Our target was a fuselloviral protein from Sulfolobaceae: MSINKEKLGADKVIKNSLDYCDLYIIQKGDKVFLLYLFERRGYYYFKIMPEIVGKWEDCENVVYTAFGLFGFVSNQEELEQKIKEKIEVLMRNVST

The starting binder was an antibody Fv: VH: QITLKESGPTLVKPTQTLTLTCTVSGFSLTSYNVHWIRQPPGKALEWLGVIYHRGNTNYNAAFMSRLTITKDNSKNQVVLTMNNMDPVDTATYYCARRDPRMLFLDYWGQGTLVTVSS VL: DIQMTQSPSSLSASVGDRVTITCKASQDSIFIVAWYQQKPGKAPKLLIYDASYRDTGVPDRFSGSGYGTDFTFTISSLQPEDIATYFCQQDYRRRLTFGQGTKLEIK

Backbone model:
């Protein structure tokens, strides 16, 4: 599974495949987001959050954090659309 | 066909060490985690610990002083060692498989009853 | 301390009845709850994973729901072969915790 940066409206997307999930580092403007993607049996679960310097969760623990936004989707088209929406929410909530 | 089977002694005396072997087939121990769970007669399931596909372990704190889980990937065997057995440790012992990306146990062995008495 | 509190501990119902079993987690489980069926003398069998997804080959009469701390397992129309004990299970930060079980009997 790969995430299309153009469908996200992102400048850069880097994928790191880890033992328990895939971590995507997404740059949009001057913001960086961490996307944790879990391929489940018959669906995808994801958690997305702004990058916090010096703090990151591993795959096993990130599911239990209250920080960030999450979603459940059944296919890649739905996944990319939902991720794009969550990034837009995160960008609005950080503005001053 | 995915199978797990527990084998070992069915009777041990108090203070003795229990050694149980889980023999697996139909999957690789380098790709899946194996858990040990026990069930005292008429009581709830109790998680003992896990050996991960990479070989590291995690134990229930209540048992970690007496519990060791090891494996031999080439022999398809996972070994539970539990020291200083007591009659309260009488239970059916199960091994069960978990995909490292899933959070549930999809295949279980049939279990083996271990009785601890003098 | 992490606990799954399952209720009821036992129940008796007639063939065709709708049966509901609940589990409450002491910590937020999000959706990471499984339900198992254990027939007498047999190993547990996975029925429901991730709160609401049936495992392969599990009949449609078995379902699950819930998010966070409150989870429900339902048999929509009880069949004679459903005599078993049913357990919920969570994985919280790499530790597995089981409910105490619900023993289901047919009247």
């Amino acid at each position: 599974m790969s995430i299309n940066k153009e469908k996200l409206g992102a400048d850069k997307v880097i994928k790191n495949s880890l033992d328990y999930c895939d971590l995507y580092i997404i740059q949009k403007g001057d913001k960086v987001f961490l996307l944790y993607l879990f391929e489940r049996r018959g669906y995808y679960y994801f958690k997305i959050m702004p990058e916090i310097v010096g703090k990151w969760e591993d795959c096993e623990n990130v599911v239990y954090t209250a920080f960030g936004l999450f979603g459940f989707v059944s296919n890649q088209e739905e996944l990319e659309q939902k991720i794009k929406e969550k990034i837009e929410v995160l960008m609005r909530n950080v503005s001053t | 066909q995915i199978t797990l089977k527990e084998s070992g002694p069915t009777l041990v005396k108090p203070t003795q060490t229990l050694t149980l072997t889980c023999t697996v087939s139909g999957f690789s121990l380098t790709s899946y985690n194996v858990h040990w769970i026990r069930q005292p007669p008429g009581k709830a399931l109790e998680w003992l610990g896990v050996i991960y596909h990479r070989g590291n372990t995690n134990y229930n704190a209540a048992f970690m002083s007496r519990l060791t889980i090891t494996k031999d990937n080439s022999k398809n065997q996972v070994v539970l060692t539990m020291n200083n057995m007591d009659p309260v440790d009488t239970a059916t012992y199960y091994c069960a498989r978990r995909d490292p990306r899933m959070l549930f146990l999809d295949y279980w062995g049939q279990g083996t009853l271990v009785t601890v008495s003098s | 301390d992490i606990q799954m509190t399952q209720s009821p501990s036992s129940l008796s119902a007639s063939v065709g009845d709708r049966v509901t079993i609940t589990c409450k987690a002491s910590q937020d489980s999000i959706f990471i709850v499984a339900w198992y069926q254990q027939k007498p003398g047999k190993a547990p069998k996975l029925l429901i994973y991730d709160a609401s997804y049936r495992d392969t080959g599990v009949p449609d009469r078995f379902s699950g729901s819930g998010y966070g701390t409150d989870f429900t397992f339902t048999i929509s129309s009880l069949q004679p072969e459903d005599i078993a004990t049913y357990f919920c299970q969570q994985d919280y930060r790499r530790r597995l915790t089981f409910g105490q079980g619900t023993k289901l009997e047919i009247k």

The site had a loop carrying D19 and Y20, a basic pair in R40 and R41, an aromatic surface of Y43, Y45, F70 and F72, and a helix carrying V63 and Y64. The heavy chain covered the loop, the light chain covered the aromatics and the helix, and both reached the arginines.

Binder residues carry H: or L: for heavy or light chain, target residues have no prefix, and numbering is sequential along each chain. Each variant was ranked against the parent, the best design up to that point. All structures and changes in binding came from computation, and none was measured.

## Trial 1: L:D50 and L:Y53

With L:D50→M and L:Y53→E, the modelled interaction got weaker. L:D50 had formed a salt bridge with R40 and a hydrogen bond to Y43, while L:Y53 lay against Y43. The variant could not be placed reliably, but methionine cannot replace that salt bridge, which suggested one cause.

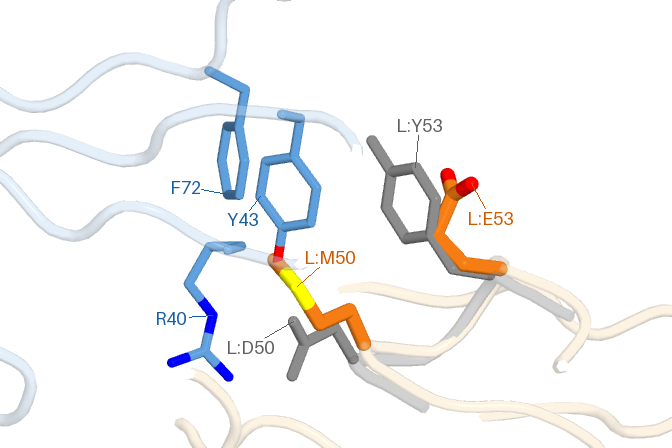
L:D50→M and L:Y53→E overlaid on the parent's pose, with old side chains gray, new ones orange, and target residues R40, Y43 and F72 blue. The close-ups each come from a single predicted structure, whose polar contacts are dashed; the text follows the consensus of the predictions, so the two can differ.

## Trial 2: L:S29

L:S29→I was predicted to impair binding. This CDR-L1 serine had no consistent contact with the target, and the variant had no dependable pose, so contacts did not explain the result.

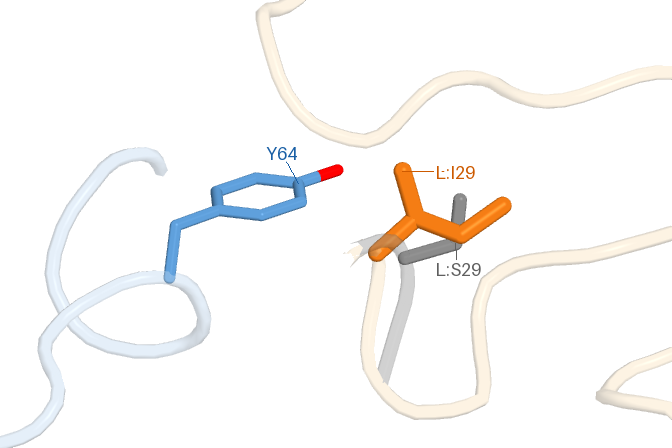
L:S29→I near Y64, overlaid on the parent's pose.

## Trial 3: L:D50 and L:R94

Together, L:D50→V and L:R94→K were predicted to be harmful. The parent paired L:D50 with R40, and L:R94 with D58 and E60. Valine removed a charge, while lysine kept one but offered fewer hydrogen-bond donors. The new arrangement was uncertain, and either change could have mattered.

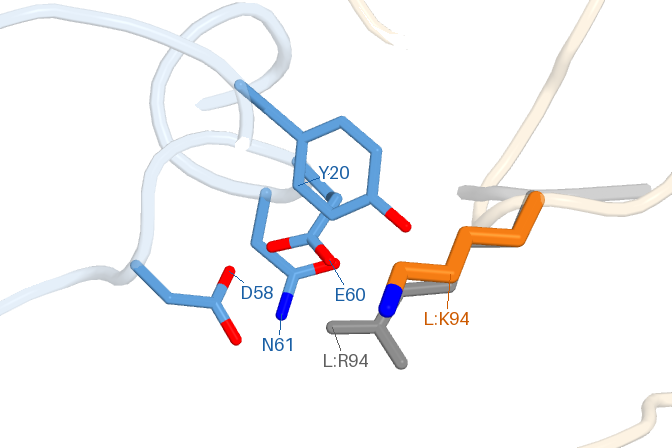
L:R94→K on the parent's pose, with Y20, D58, E60 and N61.

## Trial 4: L:D50 and L:D55

Combining L:D50→V with L:D55→Y weakened the modelled interaction. These CDR-L2 aspartates had formed salt bridges with R40 and R41, respectively. No reliable pose emerged, but depriving the arginines of these partners was a plausible cost.

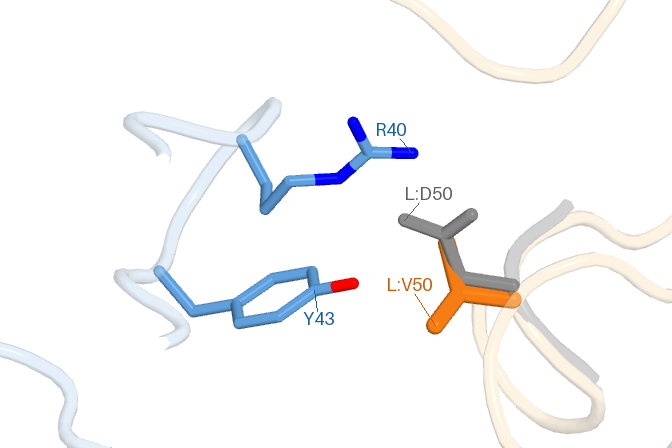
L:D50→V beside R40 and Y43, in the parent's pose.

## Trial 5: L:S29 and L:Y92

With L:S29→I and L:Y92→R, the modelled interaction got stronger, and this variant became the parent. L:R92 rested against Y64 as the tyrosine had, while L:I29 only grazed it. L:I30 gained contact with Y64, although L:D91 lost its backbone hydrogen bond there, L:R93 lost its packing, and L:Y67 left F70. Since the isoleucine alone had ranked worse, the gain pointed to the arginine, at least in this pairing.

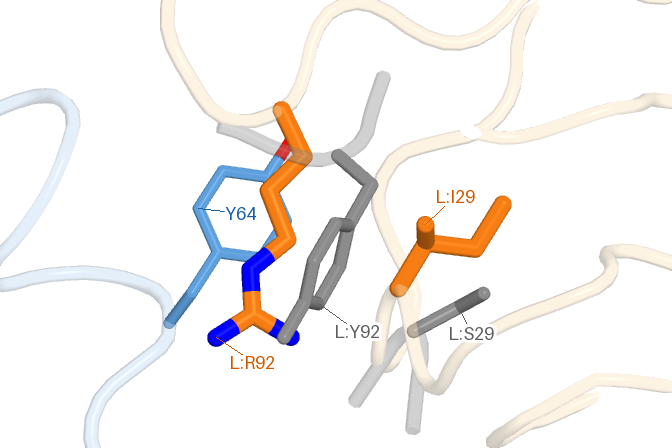
L:Y92→R and L:S29→I with Y64.

## Trial 6: H:D106 and L:I29

H:D106→W with L:I29→Y was predicted to impair binding severely. H:D106 had made a salt bridge with R41, whereas L:I29 had merely brushed Y64. The variant's position was unresolved, so the lost charge and the added bulk both remained suspects.

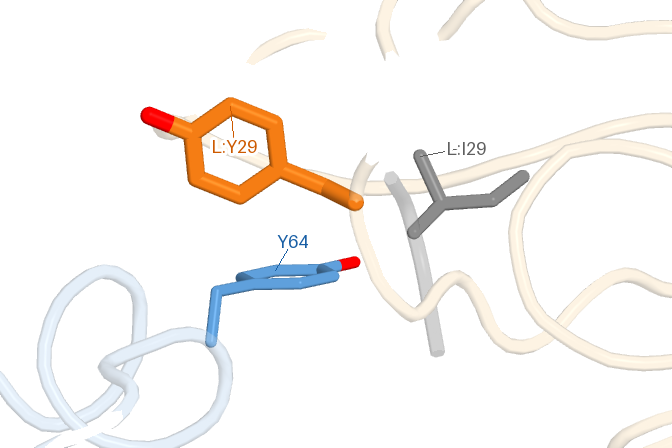
L:I29→Y near Y64, superimposed on the parent's pose.

## Trial 7: H:M102 and H:D106

The modelled interaction became much weaker with H:M102→L and H:D106→Y. The flexible methionine had lain along R40 and R41, and the aspartate had paired with R41. No trustworthy pose remained. Another large drop on replacing H:D106 suggested that its charge mattered, though it was never changed alone.

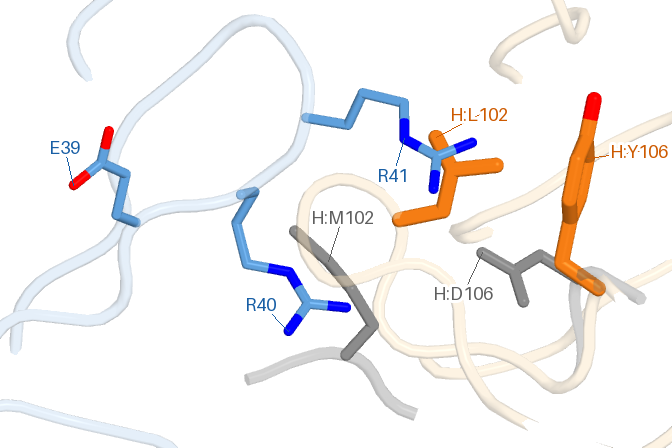
H:M102→L and H:D106→Y on the parent's pose, with E39, R40 and R41.

## Trial 8: H:P100 and L:I30

The pair H:P100→A and L:I30→L was predicted to be harmful. Proline had sat against Y20, which the smaller alanine hardly reached. Leucine kept the isoleucine's contacts with V63 and Y64. Losing proline's packing or rigidity seemed the likelier cause, but the substitutions were not separated.

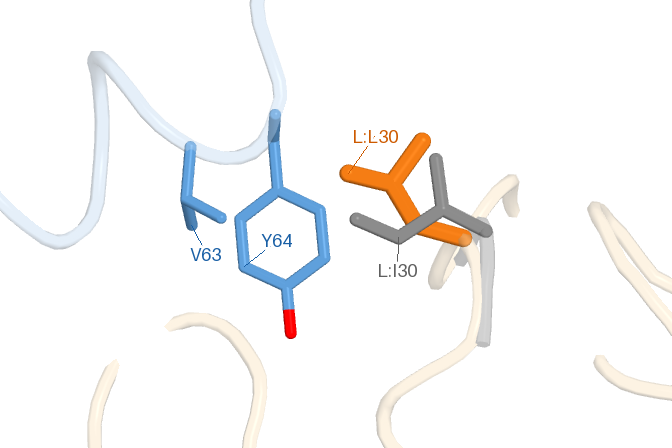
L:I30→L with V63 and Y64.

## Trial 9: H:F104

H:F104→R made the modelled interaction far weaker. The phenylalanine had packed against R41, and aromatic rings are good partners for arginine. Although the variant could not be positioned with confidence, it probably exchanged that contact for repulsion between positive charges.

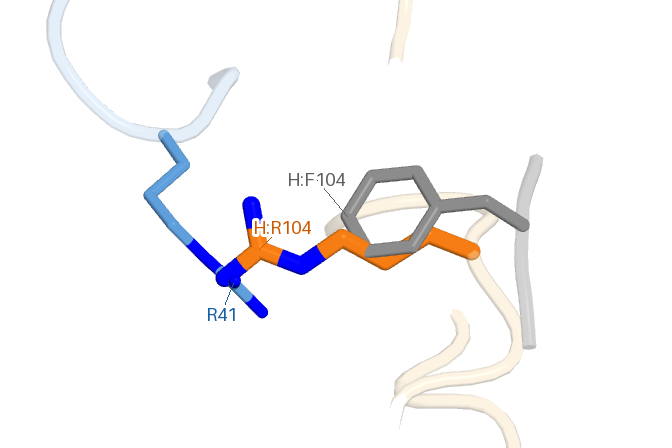
H:F104→R beside R41, overlaid on the parent's pose.

## Trial 10: L:Y53 and L:D91

L:Y53→R and L:D91→S were together predicted to be very harmful. The tyrosine had leaned on Y43, and the aspartate had only skimmed Y64. New contacts could not be assigned, but both substitutions made the binder more positive, which may have suited R40 and R41 poorly.

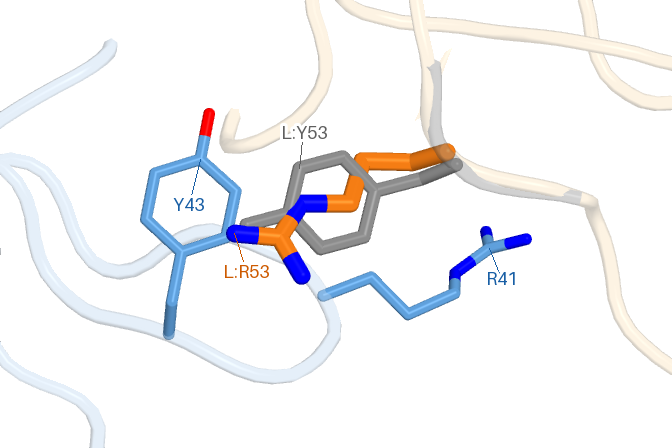
L:Y53→R in the parent's pose, with R41 and Y43.

## Trial 11: H:R54 and L:I29

H:R54→H plus L:I29→W was predicted to impair binding. Histidine lost the arginine's salt bridge to D19, and tryptophan, despite its size, still only grazed Y64. The binder shifted, bringing H:N33, H:Y52 and H:R98 to D19. That apparently did not offset the losses, which included H:R101's hold on Y20 and D22 and H:M102's on R41.

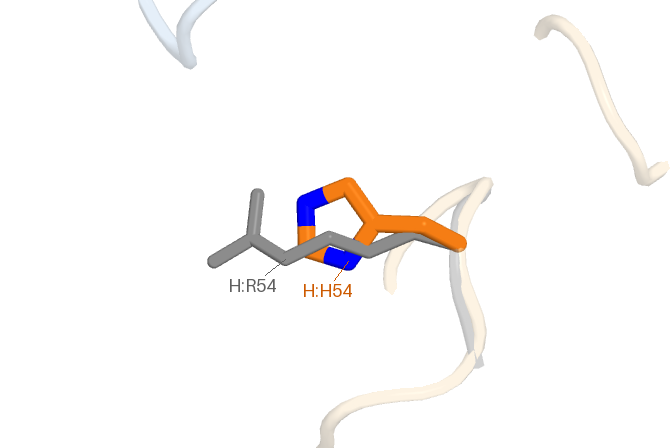
H:R54→H with the parent laid onto the new pose, and no target residue near enough to draw.

## Trial 12: H:L103 and L:F31

H:L103→Q plus L:F31→W was predicted to improve binding, and both were carried forward. Leucine had made only glancing contacts, whereas glutamine packed against Y20 and hydrogen-bonded to R40. Phenylalanine had met Y45 and F72; tryptophan met Y45 and F70 and added a hydrogen bond to Y43. Elsewhere, L:D28 reached Y64 and L:R94 paired with D19, while H:M102 left R41 and L:I32 left Y64. Both new side chains combined packing with hydrogen bonding, so either could have contributed.

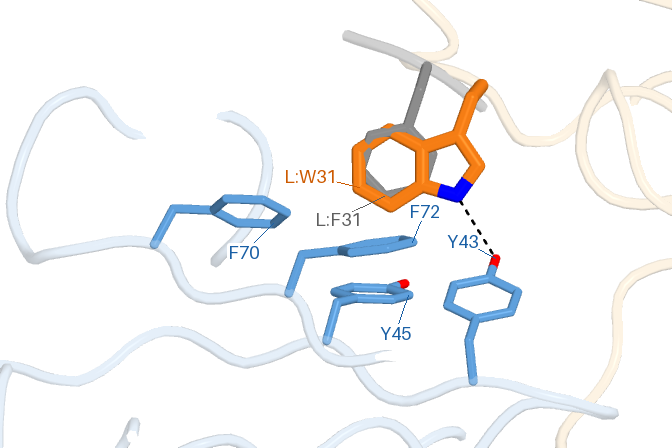
L:F31→W among Y43, Y45, F70 and F72.

## Trial 13: H:R98

H:R98→S was predicted to be helpful and joined the parent. The arginine had scarcely touched Y20, and serine made no lasting contact, so the effect seemed indirect. H:Y52 gained a hydrogen bond to Y20, H:D99 formed a salt bridge with R41, and H:M102 returned to R41, while H:R101 and H:Q103 lost hydrogen bonds to R40. A small, neutral residue may have let CDR-H3 settle differently.

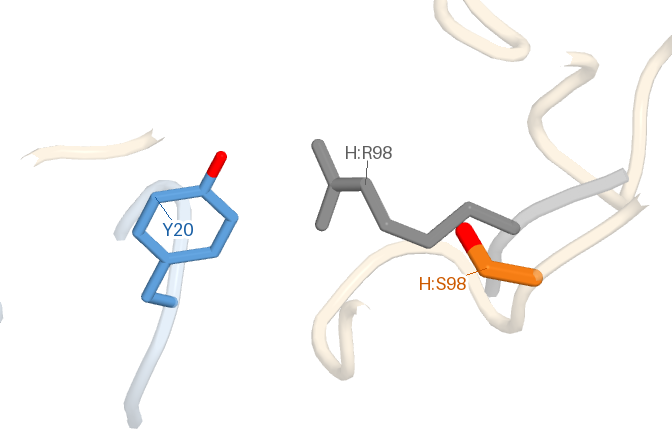
H:R98→S with Y20.

## Trial 14: L:Y53 and L:R92

L:Y53→T with L:R92→H was predicted to be harmless but no real gain, so the parent stayed. Threonine gave up the packing against Y43, and histidine traded Y64 for faint contacts with Y20, Y45 and V63. H:Y52 moved from Y20 to D19, H:R54 engaged S17, and H:R101 lost its packing with Y20 and C21. These changes may have roughly cancelled.

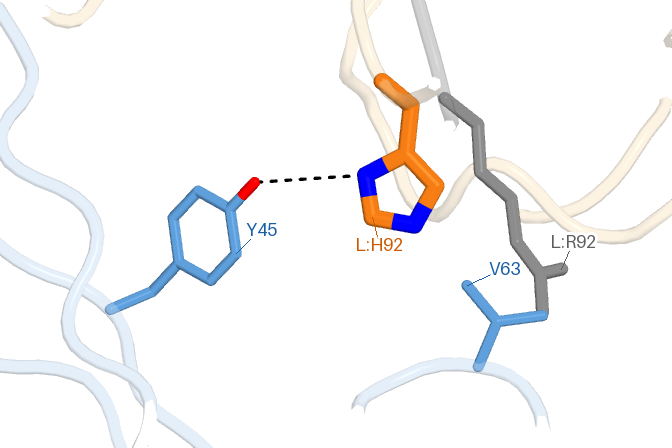
L:R92→H near Y45 and V63, with the parent laid onto the new pose.

## Trial 15: H:R101

With H:R101→V, the modelled interaction got much weaker. Arginine had hydrogen-bonded to the backbone of L18 and D19, packed along D19, Y20 and C21, and formed a salt bridge with D22. Valine, short and uncharged, kept only Y20. The binder also shifted, separating H:Y52 from Y20, and H:D99 and H:M102 from R41, which suggested that the arginine had anchored its neighbours too.

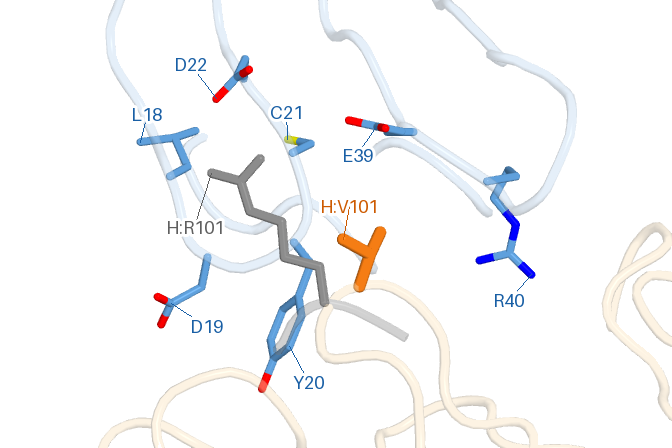
H:R101→V with the stretch from L18 to D22, plus E39 and R40.

## The design and the target's preferences

The best design was the one from trial 13: VH: QITLKESGPTLVKPTQTLTLTCTVSGFSLTSYNVHWIRQPPGKALEWLGVIYHRGNTNYNAAFMSRLTITKDNSKNQVVLTMNNMDPVDTATYYCARSDPRMQFLDYWGQGTLVTVSS VL: DIQMTQSPSSLSASVGDRVTITCKASQDIIWIVAWYQQKPGKAPKLLIYDASYRDTGVPDRFSGSGYGTDFTFTISSLQPEDIATYFCQQDRRRRLTFGQGTKLEIK

It carried H:R98→S, H:L103→Q, L:S29→I, L:F31→W and L:Y92→R. Its predicted binding was far better than the start's, with moderate confidence in the interface.

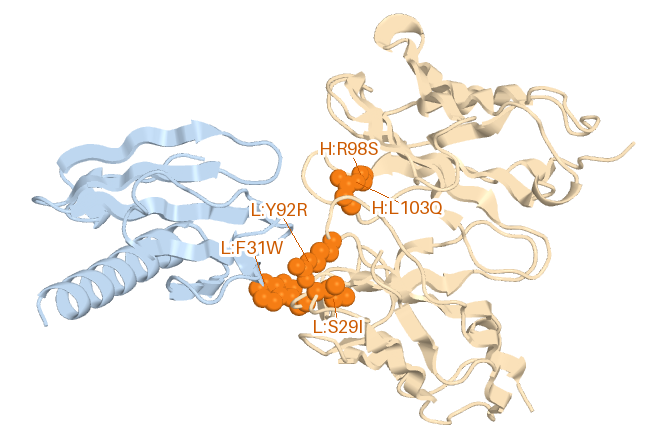
The final complex, with the target pale blue, the binder pale orange, and side chains that differ from the start as orange spheres.

So what did this target want? Most clearly, the predictions favored a long, positive hydrogen-bond donor at H:R101, reaching the L18 to D22 stretch, and an aromatic ring at H:F104 against R41. Around R40 and R41 they favored acids at H:D106, L:D50 and L:D55, though that evidence came from paired substitutions. H:D99, H:M102 and L:Y49 completed this part of the modelled interface.

The better designs also placed tryptophan at L:31 on the aromatic surface, kept H:P100 and the hydrophobic L:I30, set L:R92 against Y64, and paired L:R94 with target acids. Serine was preferred to arginine at H:98, while the ring of L:Y53 appeared dispensable in one combination. The changes the predictions argued against were trimming H:R101 to a small hydrophobic residue, stripping the acids around the target's arginines, and putting a positive charge in place of the ring beside R41.